User: The target is a PaaI family thioesterase from Lachnospiraceae bacterium: MEIIEIKEGYAKAVLRVDERKVNPIGSVHGGCLFTLADTTAGSAATSHGVWMTTLDADIHFMRPALHQKTLYAEANEIKRGANISLYSVSITDEEGAELVRATFTFASLHKPIEDMGPDNENR
The starting nanobody, numbered sequentially along its chain: EVQLVESGGGQVETGGSLRLSCQASGSTGSILIMAWFRQRPGKEREFVATIAVAAGTTTYGSSVKGRFTISRDNAKSTVYLQMNSLKPEDTAVYYCYAREYFRQSWGQGTQVTVSS

A model of the two together, with the target as the first chain:
Amino acid sequence: MEIIEIKEGYAKAVLRVDERKVNPIGSVHGGCLFTLADTTAGSAATSHGVWMTTLDADIHFMRPALHQKTLYAEANEIKRGANISLYSVSITDEEGAELVRATFTFASLHKPIEDMGPDNENR
Amino acid sequence: EVQLVESGGGQVETGGSLRLSCQASGSTGSILIMAWFRQRPGKEREFVATIAVAAGTTTYGSSVKGRFTISRDNAKSTVYLQMNSLKPEDTAVYYCYAREYFRQSWGQGTQVTVSS
Repeated sequence: MEIIEIKEGYAKAVLRVDERKVNPIGSVHGGCLFTLADTTAGSAATSHGVWMTTLDADIHFMRPALHQKTLYAEANEIKRGANISLYSVSITDEEGAELVRATFTFASLHKPIEDMGPDNENR
Repeated sequence: EVQLVESGGGQVETGGSLRLSCQASGSTGSILIMAWFRQRPGKEREFVATIAVAAGTTTYGSSVKGRFTISRDNAKSTVYLQMNSLKPEDTAVYYCYAREYFRQSWGQGTQVTVSS
């Protein structure tokens, strides 16, 4: 997956689907879709310059991701608090059909992004 | 991936100024922050300045605050470090840094030498 755009409180990502990402029926794994949503929302939440961590999430798999080669995720800020922030995520196919809708709650770590320098890569 | 290329280093007298540039290329849309770090002779790499790419918020290390300014040209994917009132203690290799959510990238570094 790849984050292709970040704006204040917003992120967009793209996922190219391959055989490693699908279950035996050919649908993209729900866990893969969750990871796409969480990463996209996390990027949007951290766009303000402070590390954030997922507190909870609610995800709805509204349509099976069958026969898609590319999926798009867009995260939008619903609410930004001092400690708690809320983000929505929509996952769409190449034709704009919404497959997944999610809501993510993030807690601020109150830690600037630069504090996770080169030696902290595996933490 | 993101690639970073620094420029603008050189030699300058105490009290002088230099402007460093860092051009980002590749998948730059995923960058959360860009920053400058430096490594002074015999010391560990230390934080100099950062800018949140989307929000424009800046932060500075205590030793450079008030003398250095980080800025960004969104159209060129370029970050600058304006270094004023330079001191011999500012002599270092200056590194550009970019942080994506999971990945980080470093430039090769540019030498700044401040003579007495």

Advisor: All structures and binding effects here are computed predictions, not measurements.

User: The first round is S27T/G29P in CDR1. Ser27 grazes target Glu2, and Gly29 hydrogen-bonds with target Ile6, backbone to backbone. Does the binder stick better?

Advisor: No, predicted binding stays roughly level, so the parent stands. Thr27 still grazes Glu2. Pro29, which has no backbone NH, loses the bond but rests against target Ile4, perhaps compensating.

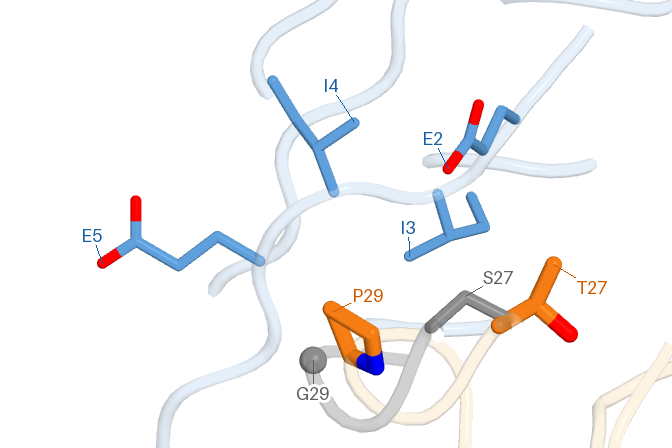
G29P/S27T beside target Glu2 to Glu5, with old side chains gray, new ones orange and target residues blue. Throughout, dashed lines are the polar contacts of just the one model drawn; a bond that most other predictions lack is treated as absent in the text.

User: Thr50 in CDR2 lies against target Glu114. Does T50S tighten or loosen the complex?

Advisor: Neither; the modelled complex is about as stable, and Thr50 stays. Serine hydrogen-bonds to Glu114 and binder Ile33 reaches that residue too, without evident benefit.

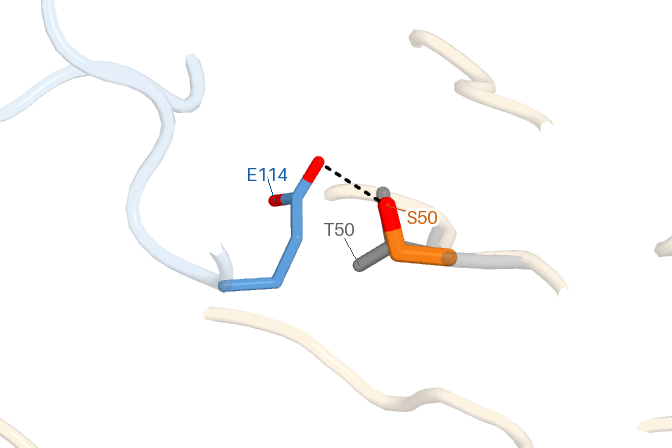
T50S beside target Glu114.

User: Tyr97 in CDR3 just brushes target Gly117. Gain, loss or no change from Y97W?

Advisor: A large predicted loss. The model cannot place the binder reliably. The bulkier indole may crowd its surroundings, though so faint a contact explains little.

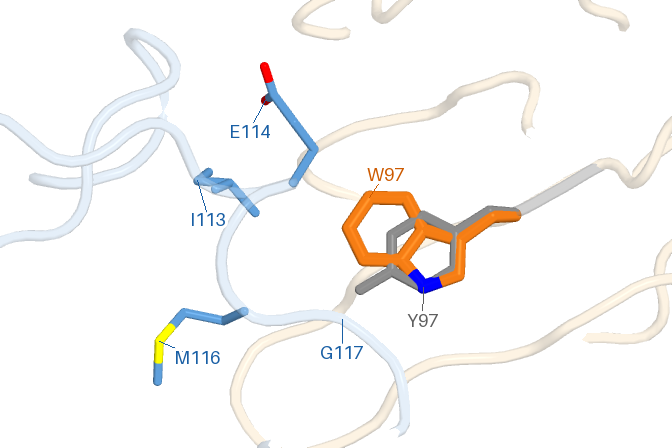
Y97W overlaid on the parent's pose, near target Met116 and Gly117.

User: Ala55 in CDR2 touches target Glu8. Does A55D improve binding?

Advisor: No, predicted binding is far worse, with no dependable pose. Aspartate would put a negative charge beside Glu8, so repulsion is plausible.

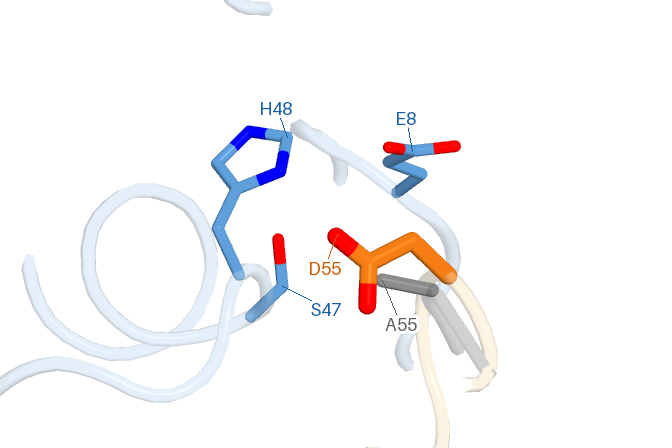
A55D overlaid on the parent's pose, near target Glu8, Ser47 and His48.

User: Tyr101 in CDR3 sits against target Thr39, Gly42, Ser43 and Trp51. Is the complex tighter or looser with Y101R?

Advisor: Much looser in the model, which finds no convincing arrangement. A flexible, charged chain probably cannot replace a flat ring against this helix.

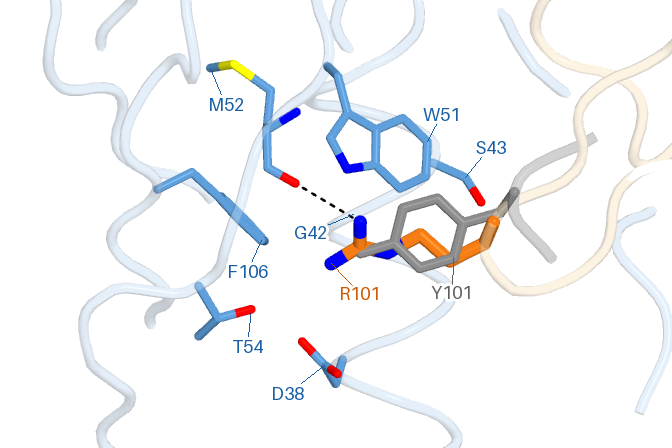
Y101R among target Asp38, Gly42, Ser43 and Trp51.

User: Leu32 in CDR1 nestles among target Ile6, Thr46 and Ile113. Gain or loss from L32N?

Advisor: A heavy predicted loss, leaving the binder's placement uncertain. Asparagine's polar amide likely suits this greasy patch poorly.

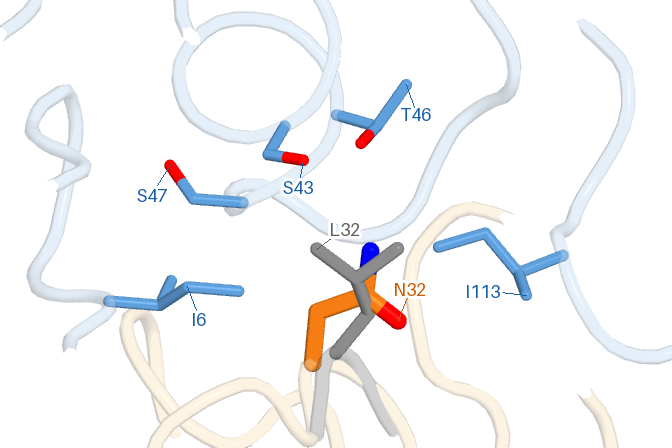
L32N overlaid on the parent's pose, near target Ile6, Thr46 and Ile113.

User: Phe102 in CDR3 leans on target Thr39. Does F102Y help it stick?

Advisor: No, predicted binding hardly moves, so Phe102 stays. Tyrosine keeps the contact and hydrogen-bonds to Thr39, while binder Tyr101 leaves target Ser43. The hydroxyl seems tolerated but unnecessary.

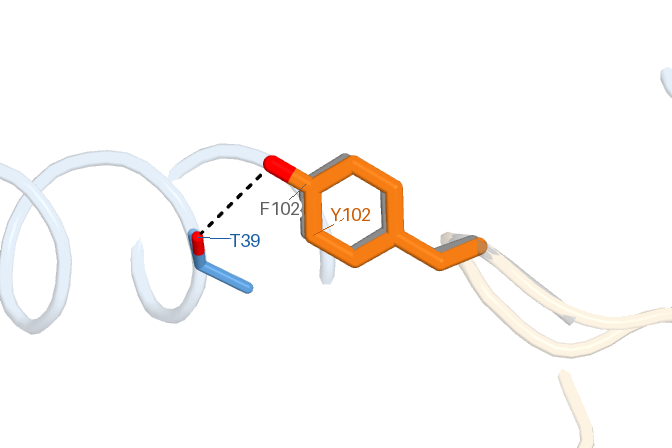
F102Y beside target Thr39.

User: Ser30 in CDR1 rests on target Ile3. Does S30G tighten or loosen things?

Advisor: It tightens the modelled complex and becomes the parent. Gly30 forms a backbone hydrogen bond with the Ile3 backbone, and binder Ile33 reaches target Glu114, although Gly29 loses its bond to Ile6 and Tyr101 leaves Ser43. Glycine's flexibility may let the loop settle against the target strand.

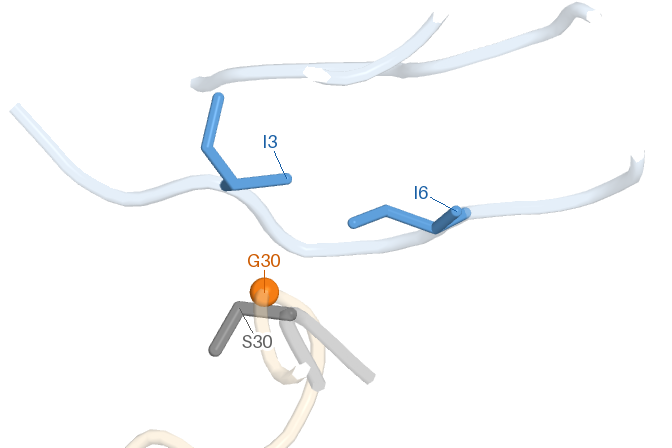
S30G beside target Ile3 and Ile6.

User: Arg99 in CDR3 lies along target Trp51 and Ile113. Gain, loss or no change from R99A?

Advisor: A large predicted loss, with no reliable pose. Alanine is probably too short to cover those hydrophobic side chains as arginine does.

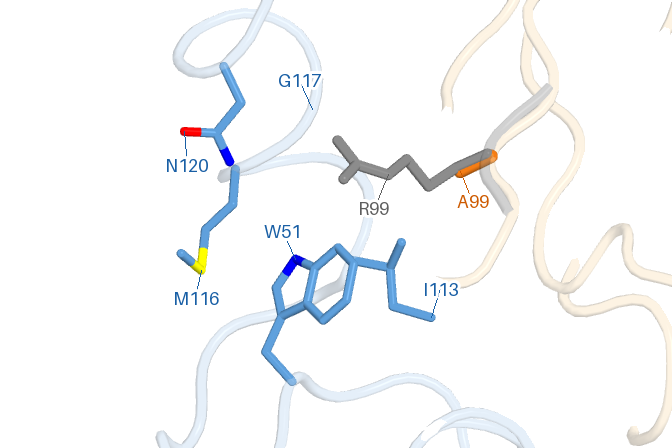
R99A overlaid on the parent's pose, near target Trp51 and Ile113.

User: Tyr97 has no persistent target contact in this parent. Does Y97L improve binding?

Advisor: No, predicted binding falls sharply and the placement becomes uncertain. Contacts don't explain it. Since larger and smaller replacements both fare badly, tyrosine may support the shape of CDR3.

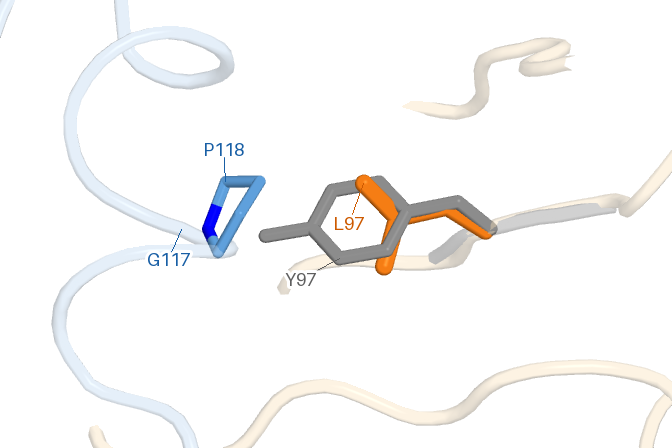
Y97L overlaid on the parent's pose, near target Gly117 and Pro118.

User: Tyr101 now touches target Thr39, Gly42, Thr46 and Trp51. Does Y101R tighten or loosen this parent's complex?

Advisor: It loosens the modelled complex greatly. Arginine retains only the Gly42 contact, again suggesting that the ring's broad surface matters.

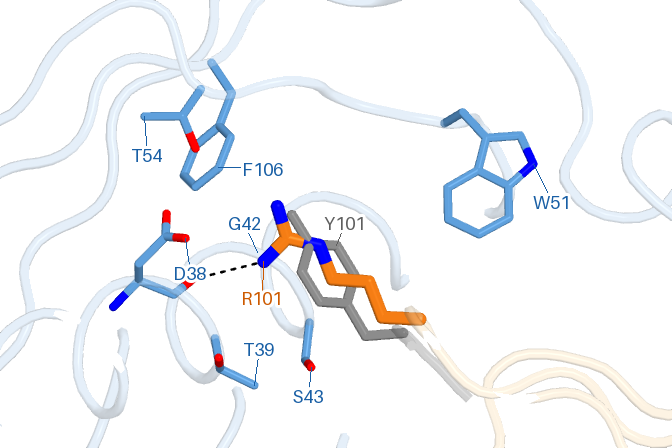
Y101R among target Thr39, Gly42 and Trp51.

User: Gly29 skims target Ile3 through Ile6, and Tyr101 sits as before. Gain or loss from G29S/Y101F?

Advisor: A large predicted loss. The binder shifts, Ser29 meets target Ile4, and Phe101 keeps only Thr39 and Gly42. Gly30's bond to Ile3 and binder Ala54's contact with target Glu8 disappear. Either swap could be responsible.

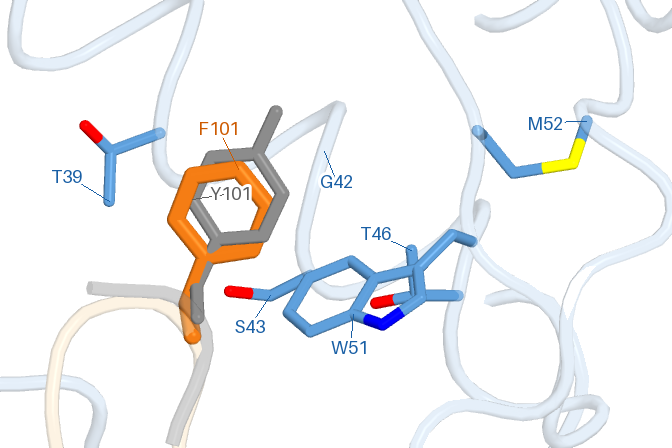
Y101F near target Thr39, Gly42, Thr46 and Trp51.

User: Ala54 in CDR2 touches target Lys7 and Glu8. Does A54L make the binder stick better?

Advisor: Yes, predicted binding improves, making this the parent. Leu54 lies against target Ser47 instead, perhaps because its longer nonpolar chain can reach the helix. Binder Glu1, Tyr101 and Phe102 pick up target Glu2, Ser43 and Ile3 respectively, while binder Phe47 leaves Glu114 and Ala55 leaves Glu8.

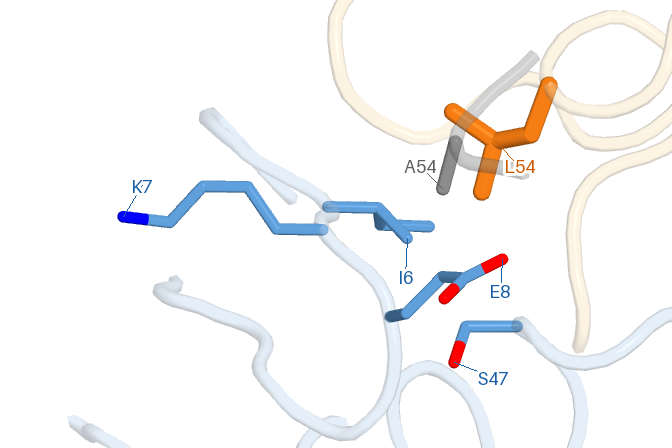
A54L among target Lys7, Glu8 and Ser47.

User: Phe102 now spans target Met1, Ile3 and Thr39. Tighter or looser with F102L?

Advisor: Looser in the model. Leucine holds only Thr39, and binder Glu1 and Arg103 lose their hydrogen bond and salt bridge to target Glu2. A new bond from binder Gln104 to the target Asp119 backbone doesn't make up for it. An aromatic ring probably bridges this gap better.

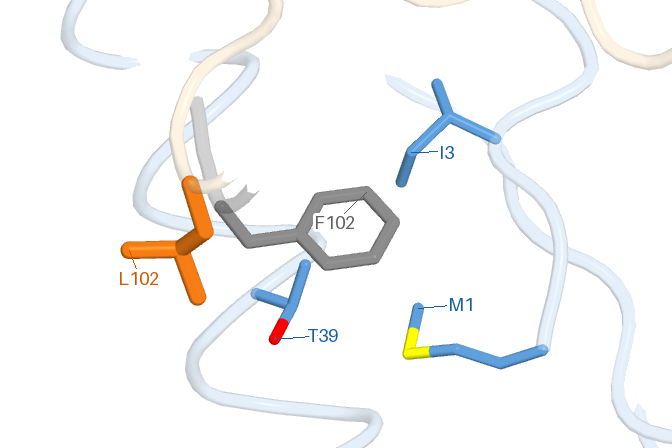
F102L near target Met1, Ile3 and Thr39.

User: Thr50 rests on target Glu114, and Tyr101 on target Thr39, Gly42, Ser43 and Trp51. Gain, loss or no change from T50S/Y101F?

Advisor: A predicted loss. Ser50 only grazes Glu114, yet Phe101 keeps the ring's contacts and adds target Thr46, and binder Ser27 bonds to target Glu2. T50S alone is neutral on the starting design, so suspicion falls on the missing tyrosine hydroxyl, though the contacts don't show why.

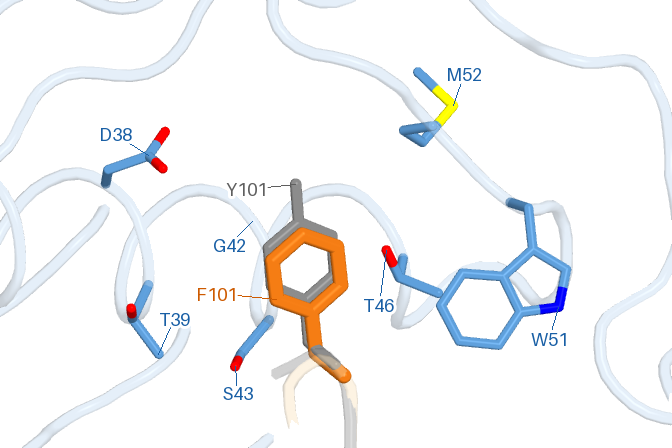
Y101F among target Thr39, Gly42, Ser43, Thr46 and Trp51.

User: In this parent Gly29 again shares a backbone bond with target Ile6, and Tyr101 is unchanged. Does G29A/Y101F improve binding?

Advisor: No, predicted binding is far worse. Phe101 keeps the ring's contacts, but the binder shifts. Ala29 meets target Ile4, the backbone bonds to Ile6 and Ile3 vanish, and binder Trp106 leaves target Pro118. A side chain at 29 may disturb the loop now that Gly30 follows it, but neither swap is isolated.

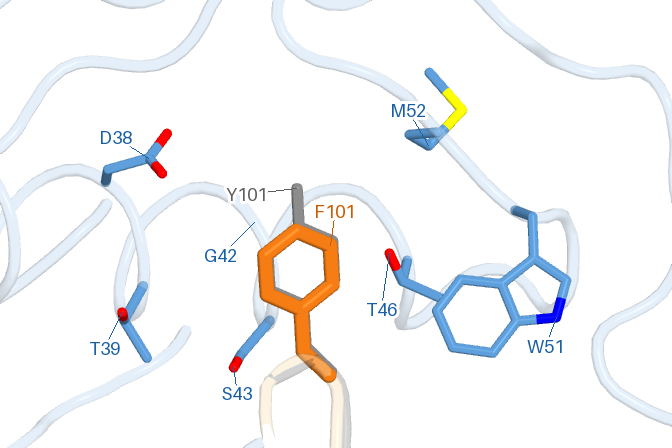
Y101F near target Thr39, Gly42, Ser43 and Trp51.

User: Thr50 lies against target Glu114, and Gln104 in CDR3 brushes target Pro118 and Asp119. Does T50S/Q104H tighten or loosen the complex?

Advisor: It tightens the modelled complex, and both swaps enter the parent. Ser50 and binder Thr59 hydrogen-bond to the Glu114 backbone, while His104 has no lasting contact. Binder Phe47 gains target Met116 and Ala52 gains Ile113; binder Phe37 and Trp106 release Pro118, and Tyr101 leaves Trp51. The target's C-terminal loop seems to reseat, but neither swap can take sole credit.

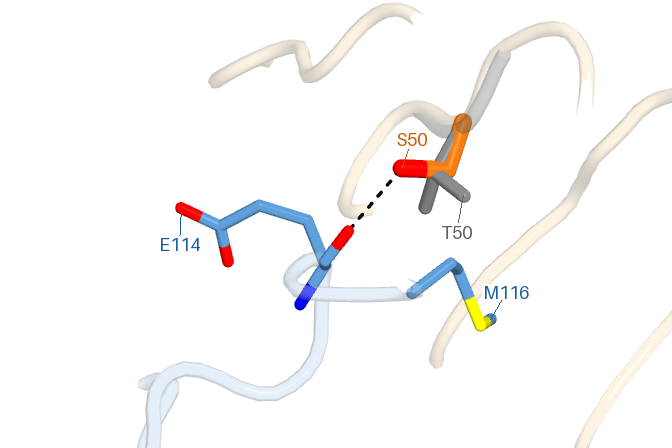
T50S beside target Glu114 and Met116.

User: Thr57 in CDR2 hydrogen-bonds to target Glu114, and Arg103 in CDR3 forms a salt bridge with target Glu2. Gain or loss from T57H/R103I?

Advisor: A predicted loss. His57 touches Glu114 without bonding, and Ile103 loses hold of the target. Binder Glu1 and Thr59 also lose their bonds, and Tyr101 trades target Thr39 for Thr46. Weaker polar anchoring at both glutamates is a likely cause, though the swaps can't be separated.

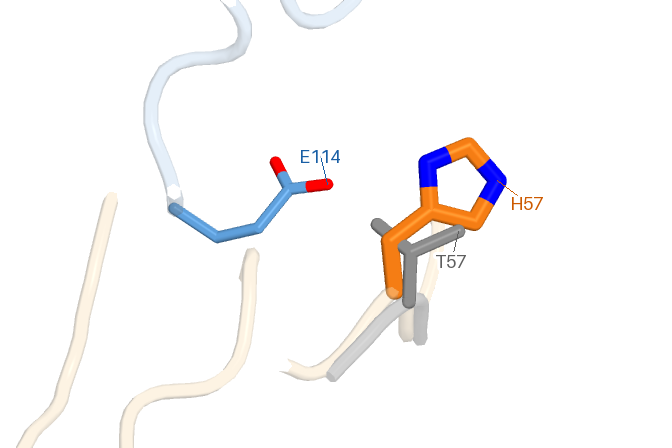
T57H beside target Glu114.

User: Which design comes out best overall?

Advisor: The one carrying S30G/T50S/A54L/Q104H, predicted to bind far better than the start, with a confidently modelled interface: EVQLVESGGGQVETGGSLRLSCQASGSTGGILIMAWFRQRPGKEREFVASIAVLAGTTTYGSSVKGRFTISRDNAKSTVYLQMNSLKPEDTAVYYCYAREYFRHSWGQGTQVTVSS

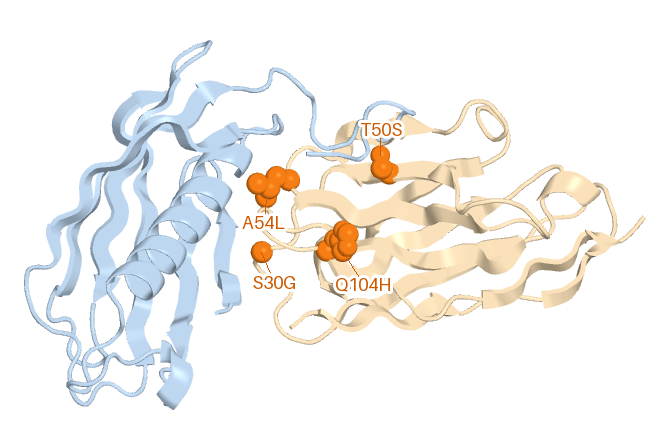
The final complex, with the target pale blue, the binder pale orange and side chains differing from the start as orange spheres.

User: What does this target want from a binder?

Advisor: The predictions favor a CDR1 that hydrogen-bonds to the backbone of target Ile3 and Ile6, with glycine at 30 and probably at 29, although proline there is tolerated alongside S27T in the starting design.

Against the target's helix and its neighbors, they favor hydrophobic Leu32 on Ile6 and Thr46, Leu54 on Ser47, long Arg99 on Trp51, Tyr101 over Thr39, Gly42 and Ser43, and an aromatic ring at 102. Binder Tyr97, which ends up against target Met116, is also worth keeping.

Polar partners appear to suit the target's glutamates: Ser50, Thr57 and Thr59 around Glu114, and Arg103 at Glu2. That evidence, like the case for His104, rests on paired swaps.

The predictions argue against aspartate at 55, a polar amide at 32, shortening Arg99, tryptophan or leucine at 97, arginine at 101 and leucine at 102. Phenylalanine at 101 is suspect too, since every pairing that includes it fares worse.